# A nanobody against a CheY-like receiver domain

The edge of a β-strand flanked by helices poses a mixed chemical problem. Backbone groups, charged side chains and nonpolar patches lie close together, and a partner that displaces water from them must offer suitable contacts in return. Here the surface belongs to a Flavobacterium CheY chemotaxis protein or CheY-like receiver domain, possibly one domain of a larger protein, and the binder is a nanobody of 112 residues.

Target sequence: MKTHFYIIDDDELFLKLGKMYLEMGTCTSSVTLFNYATEALKAIENMEEFLDQRYVVFLDLNMPILNGFGFLEALEKKPILLQKNIQIYVLTSSINHDDIERIKQYKSVTEYLNKPMTREMVQHVCAS

Starting nanobody: EVQLVESGGGLVQAGGSLRLSCVASGINVGDFSMAWYRQPPGNERDWVATIFLGGTGYADSVKGRFTVSRDNAKNTLYLQMNSLEPEDTATYYCWDVSLNIWGQGTLVTVSS

Structure prediction before any mutation:
């Protein structure tokens, strides 16, 4: 199954390492990196979905301008975007009960995962 | 503090069965995808089975022989291993996918 990955995170080192791990994965077709959630939203709005392909977003919570919750709010306010076959994994560096409970309220979120990105985490996402 | 503690490993003859347990503390196992991995001697860690929030998945090498399950009341993840083969010899680890937390492992040795 071919998967198109998007990573949204303001941390340049995390983006580079995440791309490296995803490109070693068994299901990876492409990896697109975004330093800002606003640019990722524009890309998703303009994306063309292909049959038999899967789209996965790794979303950081703490980002400038538009944070991860703001991204989720914006995405879920647009019914056309909710209809796209996009799976969102929230990738966080801390175990915060309040954030976890807040994330559960978003229909578009598949799972939340604790940083760092690992080979096993990529295997899990590919097998989902 | 979140901890995962595996148990139930040991020496078993080929064709035999074992049930591994992974007892969690500090979390509820029902809130997360949980997985079993194994590391054969001298090899990398290999995926065995995952219990997702809404289903299960298995590596091809264990389908039909192994079953992953959980008991939320006991806060425990299980791996039932039947029809064991010498190739199943490994240290078995449980993994909380979301929290990225691993147990210490339990050794399974399958003798011919």
């Amino acid at each position: 199954m071919k998967t198109h990955f998007y990573i949204i995170d303001d941390d340049e080192l995390f983006l580079k390492l995440g791309k490296m791990y995803l490109e070693m994965g068994t299901c990876t077709s492409s990896v697109t990196l975004f330093n800002y959630a606003t640019e990722a939203l524009k890309a998703i709005e303009n994306m063309e979905e292909f049959l038999d392909q899967r789209y996965v977003v790794f979303l950081d919570l703490n980002m400038p301008i538009l944070n991860g919750f703001g991204f989720l709010e914006a995405l879920e306010k647009k019914p056309i975007l909710l209809q796209k076959n996009i799976q969102i994994y929230v990738l966080t560096s801390s175990i915060n009960h309040d954030d976890i409970e807040r994330i559960k309220q978003y229909k578009s979120v598949t799972e939340y995962l604790n940083k760092p990105m690992t080979r096993e985490m990529v295997q899990h996402v590919c097998a989902s | 503090e979140v901890q995962l503690v595996e148990s139930g490993g040991g020496l078993v003859q080929a064709g035999g069965s074992l049930r591994l347990s992974c007892v969690a503390s500090g979390i509820n196992v029902g809130d997360f995808s949980m997985a079993w991995y194994r590391q054969p001697p001298g090899n990398e860690r290999d995926w065995v089975a995952t219990i997702f929030l809404g289903g299960t998945g298995y590596a091809d090498s264990v389908k039909g022989r192994f079953t992953v399950s959980r008991d939320n009341a006991k806060n425990t993840l299980y791996l039932q291993m039947n029809s064991l083969e010498p190739e199943d010899t490994a240290t078995y680890y449980c993994w909380d996918v979301s929290l990225n937390i691993w147990g210490q492992g339990t050794l399974v040795t399958v003798s011919s």

The nanobody's CDR1 and CDR3 loops meet the target strand running from E111 to N114, while CDR2, CDR3 and the framework cover the helix bearing target E120, M121, H124 and A127. All structures here are computed, and each change in binding reflects how a prediction model scores the interface, not a measurement. Every mutant is compared with the parent, meaning the best design up to that point.

## S33R

S33R, in CDR1, leaves predicted binding about the same. Serine's hydrogen bond to target E111 becomes a salt bridge, and the arginine also lies against target H124. Binder N100 gains contacts with target N114 and P116, but binder F52 loses target H124 and S128. Gains and losses may cancel, and the parent stays.

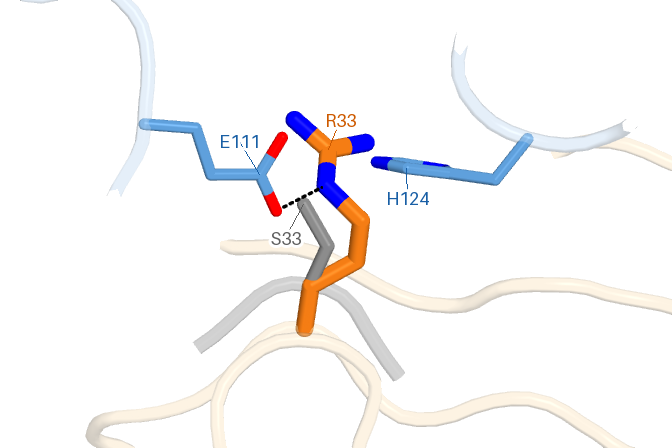
S33R beside target E111 and H124, with the old side chain in gray, the new one in orange and target residues in blue. Dashes in these pictures mark polar contacts in a single prediction; the discussion ignores those that don't recur across predictions.

## N100S

The CDR3 mutant N100S is predicted to bind more weakly. Asparagine rests against target M121, whereas the shorter serine finds no lasting partner. Binder W95 also loses M121, which suggests that the effect spreads beyond the mutated residue.

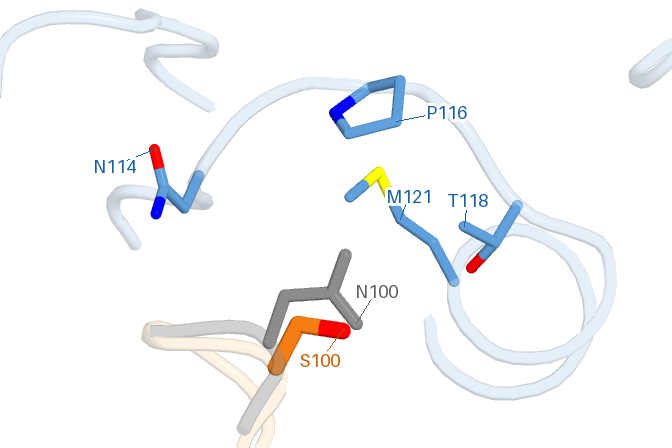
N100S with target N114, P116, T118 and M121.

## N100D

Predicted affinity decreases sharply with N100D. Where the parent's asparagine touches target M121, this mutant cannot be placed reliably at all. Aspartate has nearly the same shape, so its negative charge or the loss of the amide's hydrogen-bond donor is the likely cause.

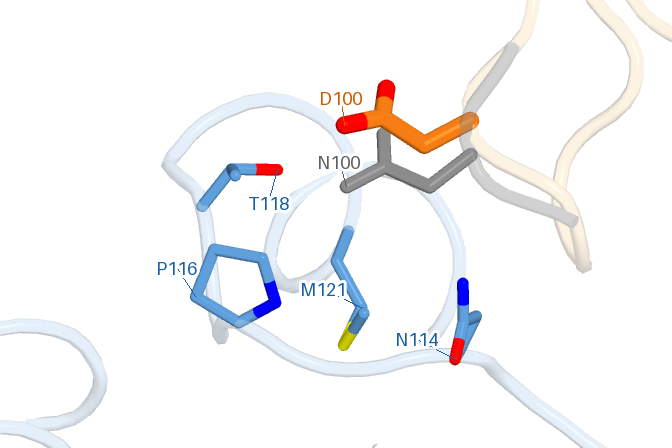
N100D near target N114, P116, T118 and M121.

## F32I

F32I, in CDR1, is disfavored by the calculation. The parent's phenyl ring lies against target Y112, but with isoleucine the binding geometry becomes uncertain. A branched aliphatic group may be a poor substitute for a flat ring beside this tyrosine.

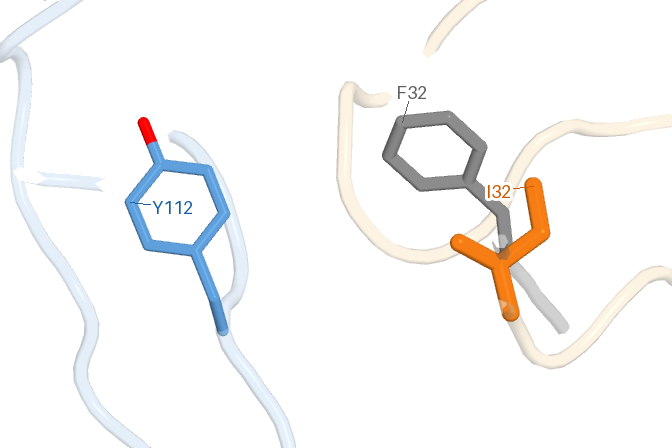
F32I next to target Y112.

## S33G

Predicted binding is much weaker for S33G. Glycine removes the hydroxyl that bonds to target E111, and no dependable pose emerges. Both the missing donor and a more flexible CDR1 backbone could contribute.

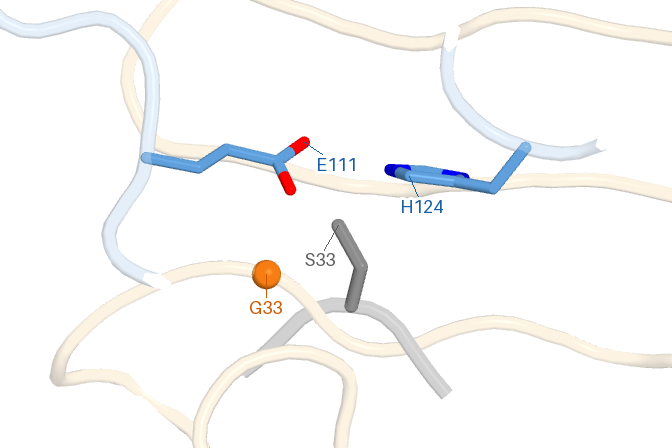
S33G with target E111 and H124.

## V97S

The CDR3 mutation V97S is far inferior by the score. Valine sits against target H124, while the serine mutant has no well-defined placement. A small polar group probably cannot replace the nonpolar surface that valine presents to the histidine ring.

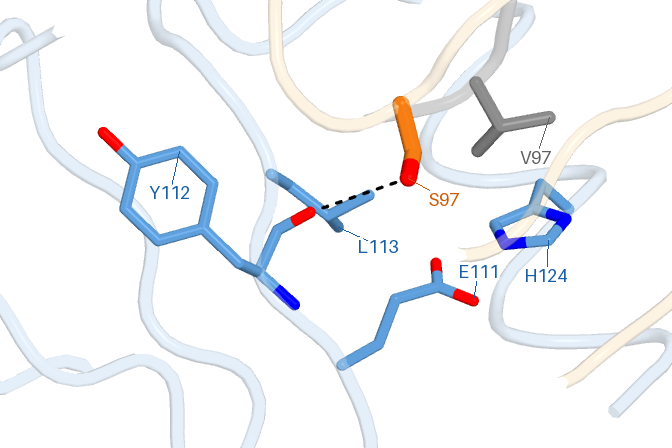
V97S among target E111, Y112, L113 and H124.

## S33E

S33E is predicted to bind much more weakly. It puts a carboxylate where serine bonds to target E111, and the modelled complex becomes unreliable. Repulsion between the two acids is a reasonable inference, consistent with the tolerance for arginine here.

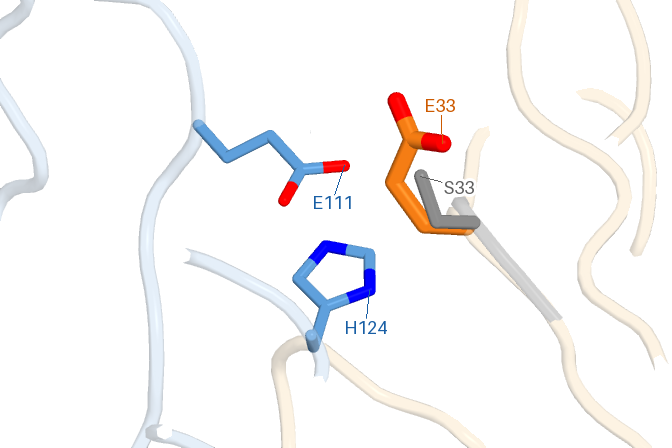
S33E laid onto the parent's pose, beside target E111 and H124.

## F52S

With F52S, in CDR2, predicted affinity decreases. Phenylalanine spans target H124, A127 and S128 at the end of the helix, and serine holds none of them steadily. Binder N100 picks up contacts with target N114 and P116, apparently too little to make up for the ring.

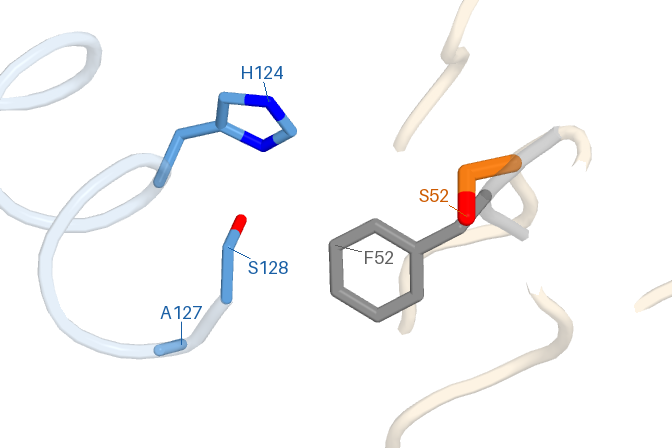
F52S facing target H124, A127 and S128.

## W95N

The calculation strongly disfavors W95N, in CDR3. Tryptophan covers target E120 and M121, whereas the asparagine mutant cannot be positioned with confidence. The broad indole likely supplies packing against the helix that a small amide cannot.

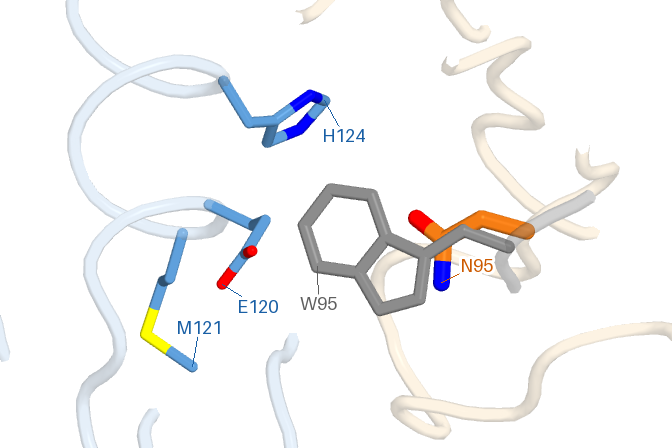
W95N with target E120, M121 and H124.

## N100F

N100F makes predicted binding much weaker. Asparagine's neighbor, target M121, is hydrophobic, yet phenylalanine yields no trustworthy complex. The ring may be too bulky, or the amide itself may be needed. The starting design is still the parent.

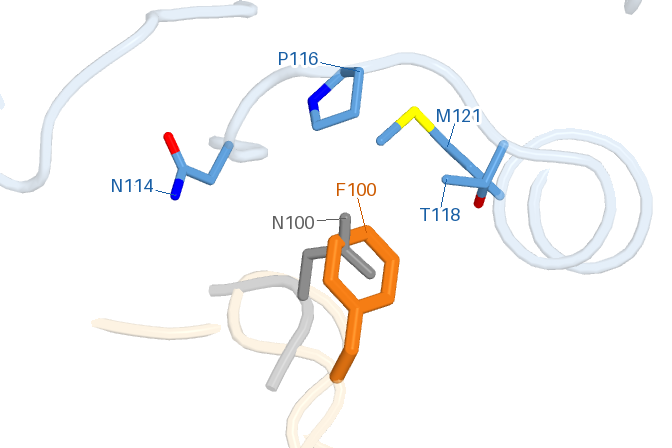
N100F beside target N114, P116, T118 and M121.

## F32H

F32H is predicted to bind more tightly. Histidine preserves phenylalanine's packing against target Y112 and adds a hydrogen bond to it, although binder W95 and N100 both lose their packing on target M121. Taken with the isoleucine result, this suggests that the tyrosine prefers a flat neighbor, especially one with a polar edge. The F32H mutant becomes the parent.

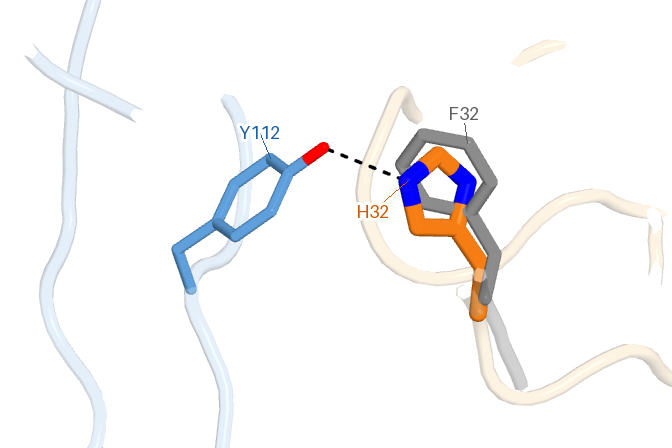
F32H next to target Y112.

## S98A

S98A, in CDR3, is inferior to the new parent by the score. Alanine still touches target Y112 and keeps the backbone-to-backbone hydrogen bond with target N114, but it lacks the hydroxyl that bonds to the Y112 backbone. The hydrogen bond from binder H32 to that tyrosine also disappears, so serine may help align both loops on the strand.

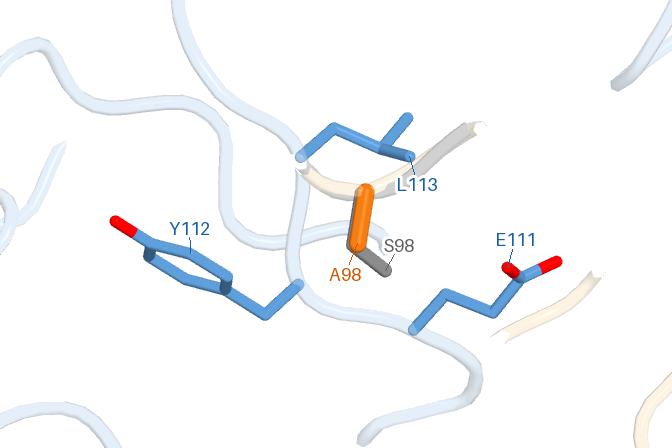
S98A along target E111, Y112 and L113.

## F52Y

Predicted affinity decreases greatly with F52Y. Tyrosine retains the contacts with target H124 and S128, and trades packing on target A127 for a hydrogen bond to its backbone. Burying a hydroxyl may carry a cost, but the contacts do not explain so large a loss.

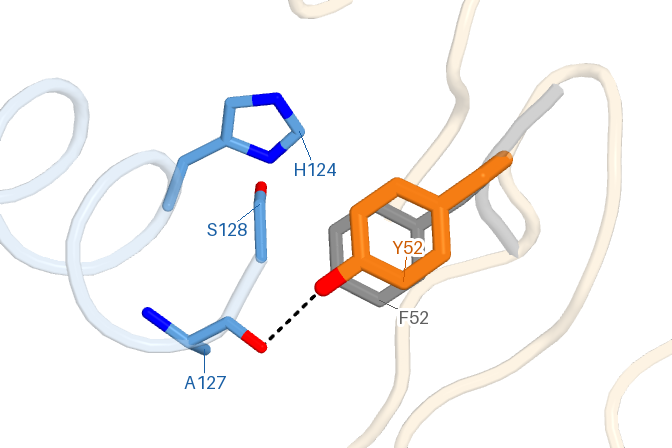
F52Y facing target H124, A127 and S128.

## S33G on the F32H parent

In this background too, S33G is strongly disfavored by the calculation. The side chain that bonds to target E111 is gone, and the pose is again uncertain. The neighboring binder H32 evidently does not compensate.

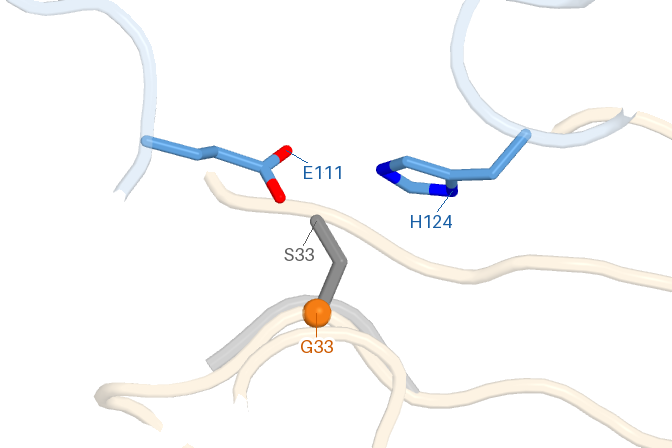
S33G laid onto the parent's pose, with target E111 and H124.

## F52L

The F52L mutant is predicted to bind far more weakly. Phenylalanine's fit over target H124, A127 and S128 gives way to an unresolved placement. Leucine is nonpolar too, so hydrophobicity alone seems insufficient, and the shape of the phenyl ring probably matters.

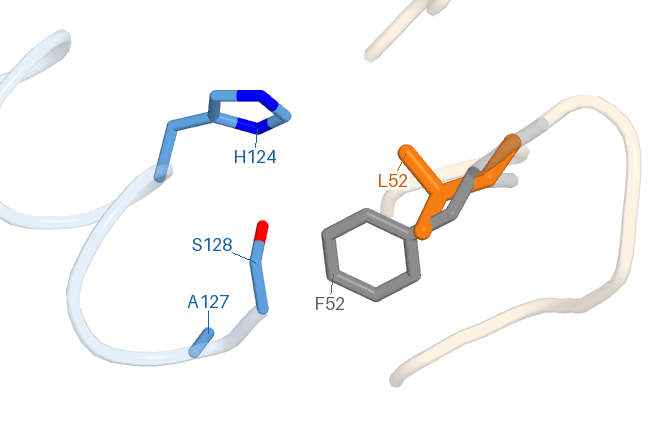
F52L near target H124, A127 and S128.

## L99F

Predicted affinity increases with L99F, in CDR3. In the parent, leucine touches target I95 and its backbone bonds to target N114. Phenylalanine gives up that bond but reaches across target I95, I100 and Y112, while binder W95 regains target M121. The larger ring appears to cover this hydrophobic patch more completely. F32H+L99F becomes the parent.

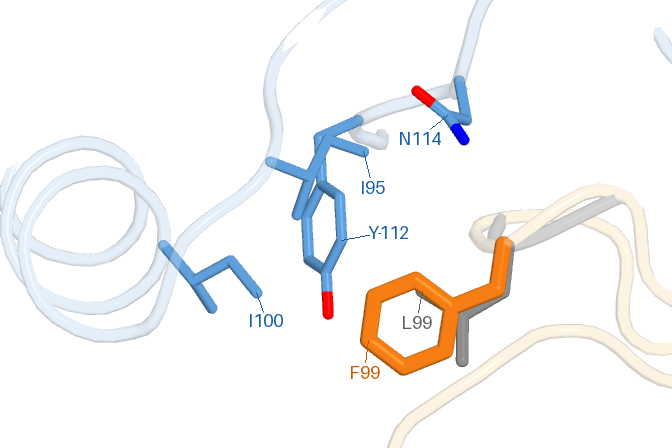
L99F among target I95, I100, Y112 and N114.

## N100D on the F32H+L99F parent

N100D is again far inferior by the score. In this parent, asparagine only grazes target N114, P116, T118 and M121. Aspartate brushes T118 alone, and binder W95 loses M121. Such light contacts hardly account for the size of the drop, which may instead reflect the cost of a carboxylate near backbone carbonyls and nonpolar groups.

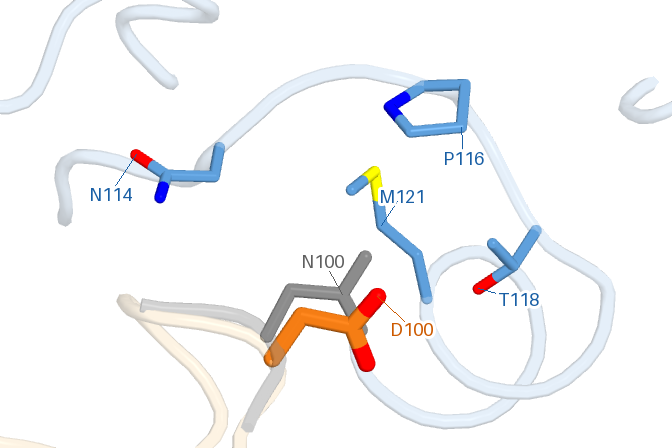
N100D with target N114, P116, T118 and M121.

## F99Y

Predicted binding is essentially unchanged by F99Y. Tyrosine keeps the packing on target I95 and I100 but not on Y112, and binder N100 gains a hydrogen bond to the backbone of target N114. The hydroxyl seems to be tolerated without benefit, and the parent keeps F99.

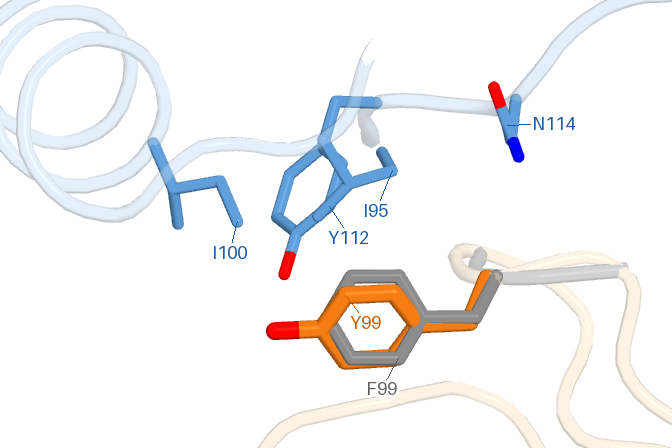
F99Y beside target I95, I100, Y112 and N114.

## F99H

F99H is predicted to bind much more weakly. Histidine forms a hydrogen bond to target Y112 but loses the packing on target I95, I100 and Y112, and binder W95 parts from target M121. The same exchange is favored at binder position 32, where packing survives. Here the smaller, more polar ring probably suits the two isoleucines poorly.

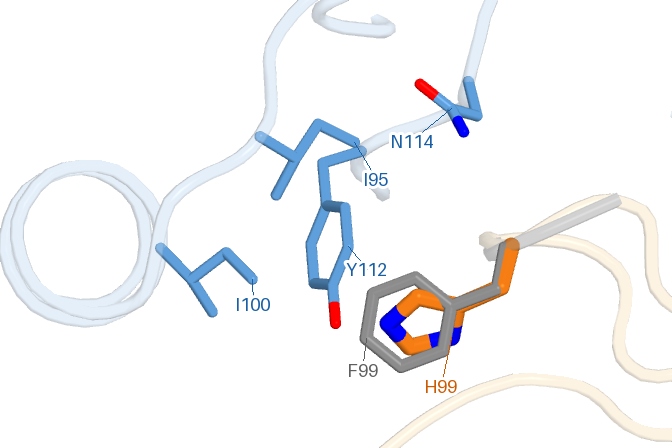
F99H with target I95, I100, Y112 and N114.

## What this target asks of a binder

The best design overall is F32H+L99F. It is predicted to bind much more tightly than the starting nanobody, and its interface is modelled with confidence.

Final nanobody: EVQLVESGGGLVQAGGSLRLSCVASGINVGDHSMAWYRQPPGNERDWVATIFLGGTGYADSVKGRFTVSRDNAKNTLYLQMNSLEPEDTATYYCWDVSFNIWGQGTLVTVSS

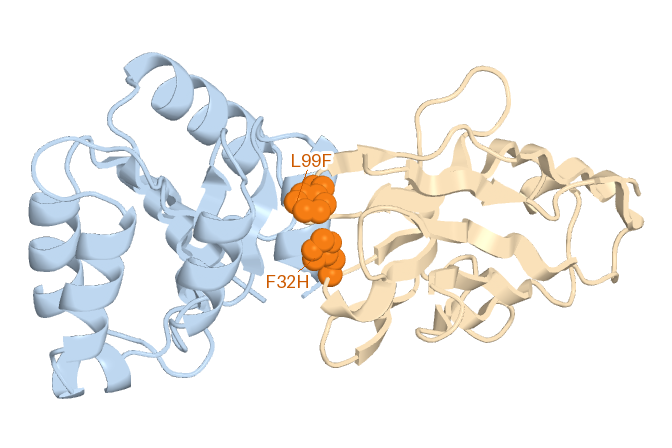
The final complex, with the target in pale blue, the binder in pale orange and the side chains changed by F32H+L99F as orange spheres.

Along the target's strand, the predictions favor well-placed hydrogen bonds. Binder position 32 does best with a flat, polar ring against target Y112, and position 98 with a serine that reaches that residue's backbone. Position 33 calls for a donor to target E111, either serine or arginine. At binder position 100, asparagine is preferred to the smaller, acidic and aromatic replacements tried, however light its contacts look.

On either side of the strand, the predictions favor shaped nonpolar surfaces. Phenylalanine or tyrosine at binder position 99 covers target I95 and I100, while binder W95, V97 and F52 cover the helix around target M121 and H124. Binder framework residues Y37, R45, W47 and W102 also meet that helix, but their preferences are untested.

The calculations argue against acids at binder positions 33 and 100, glycine at 33, isoleucine at 32, alanine at 98, small polar groups at 95 and 97, histidine at 99, and serine, leucine or tyrosine at 52. Across these mutants, an added hydrogen bond is favored only where the mutated residue also keeps its packing.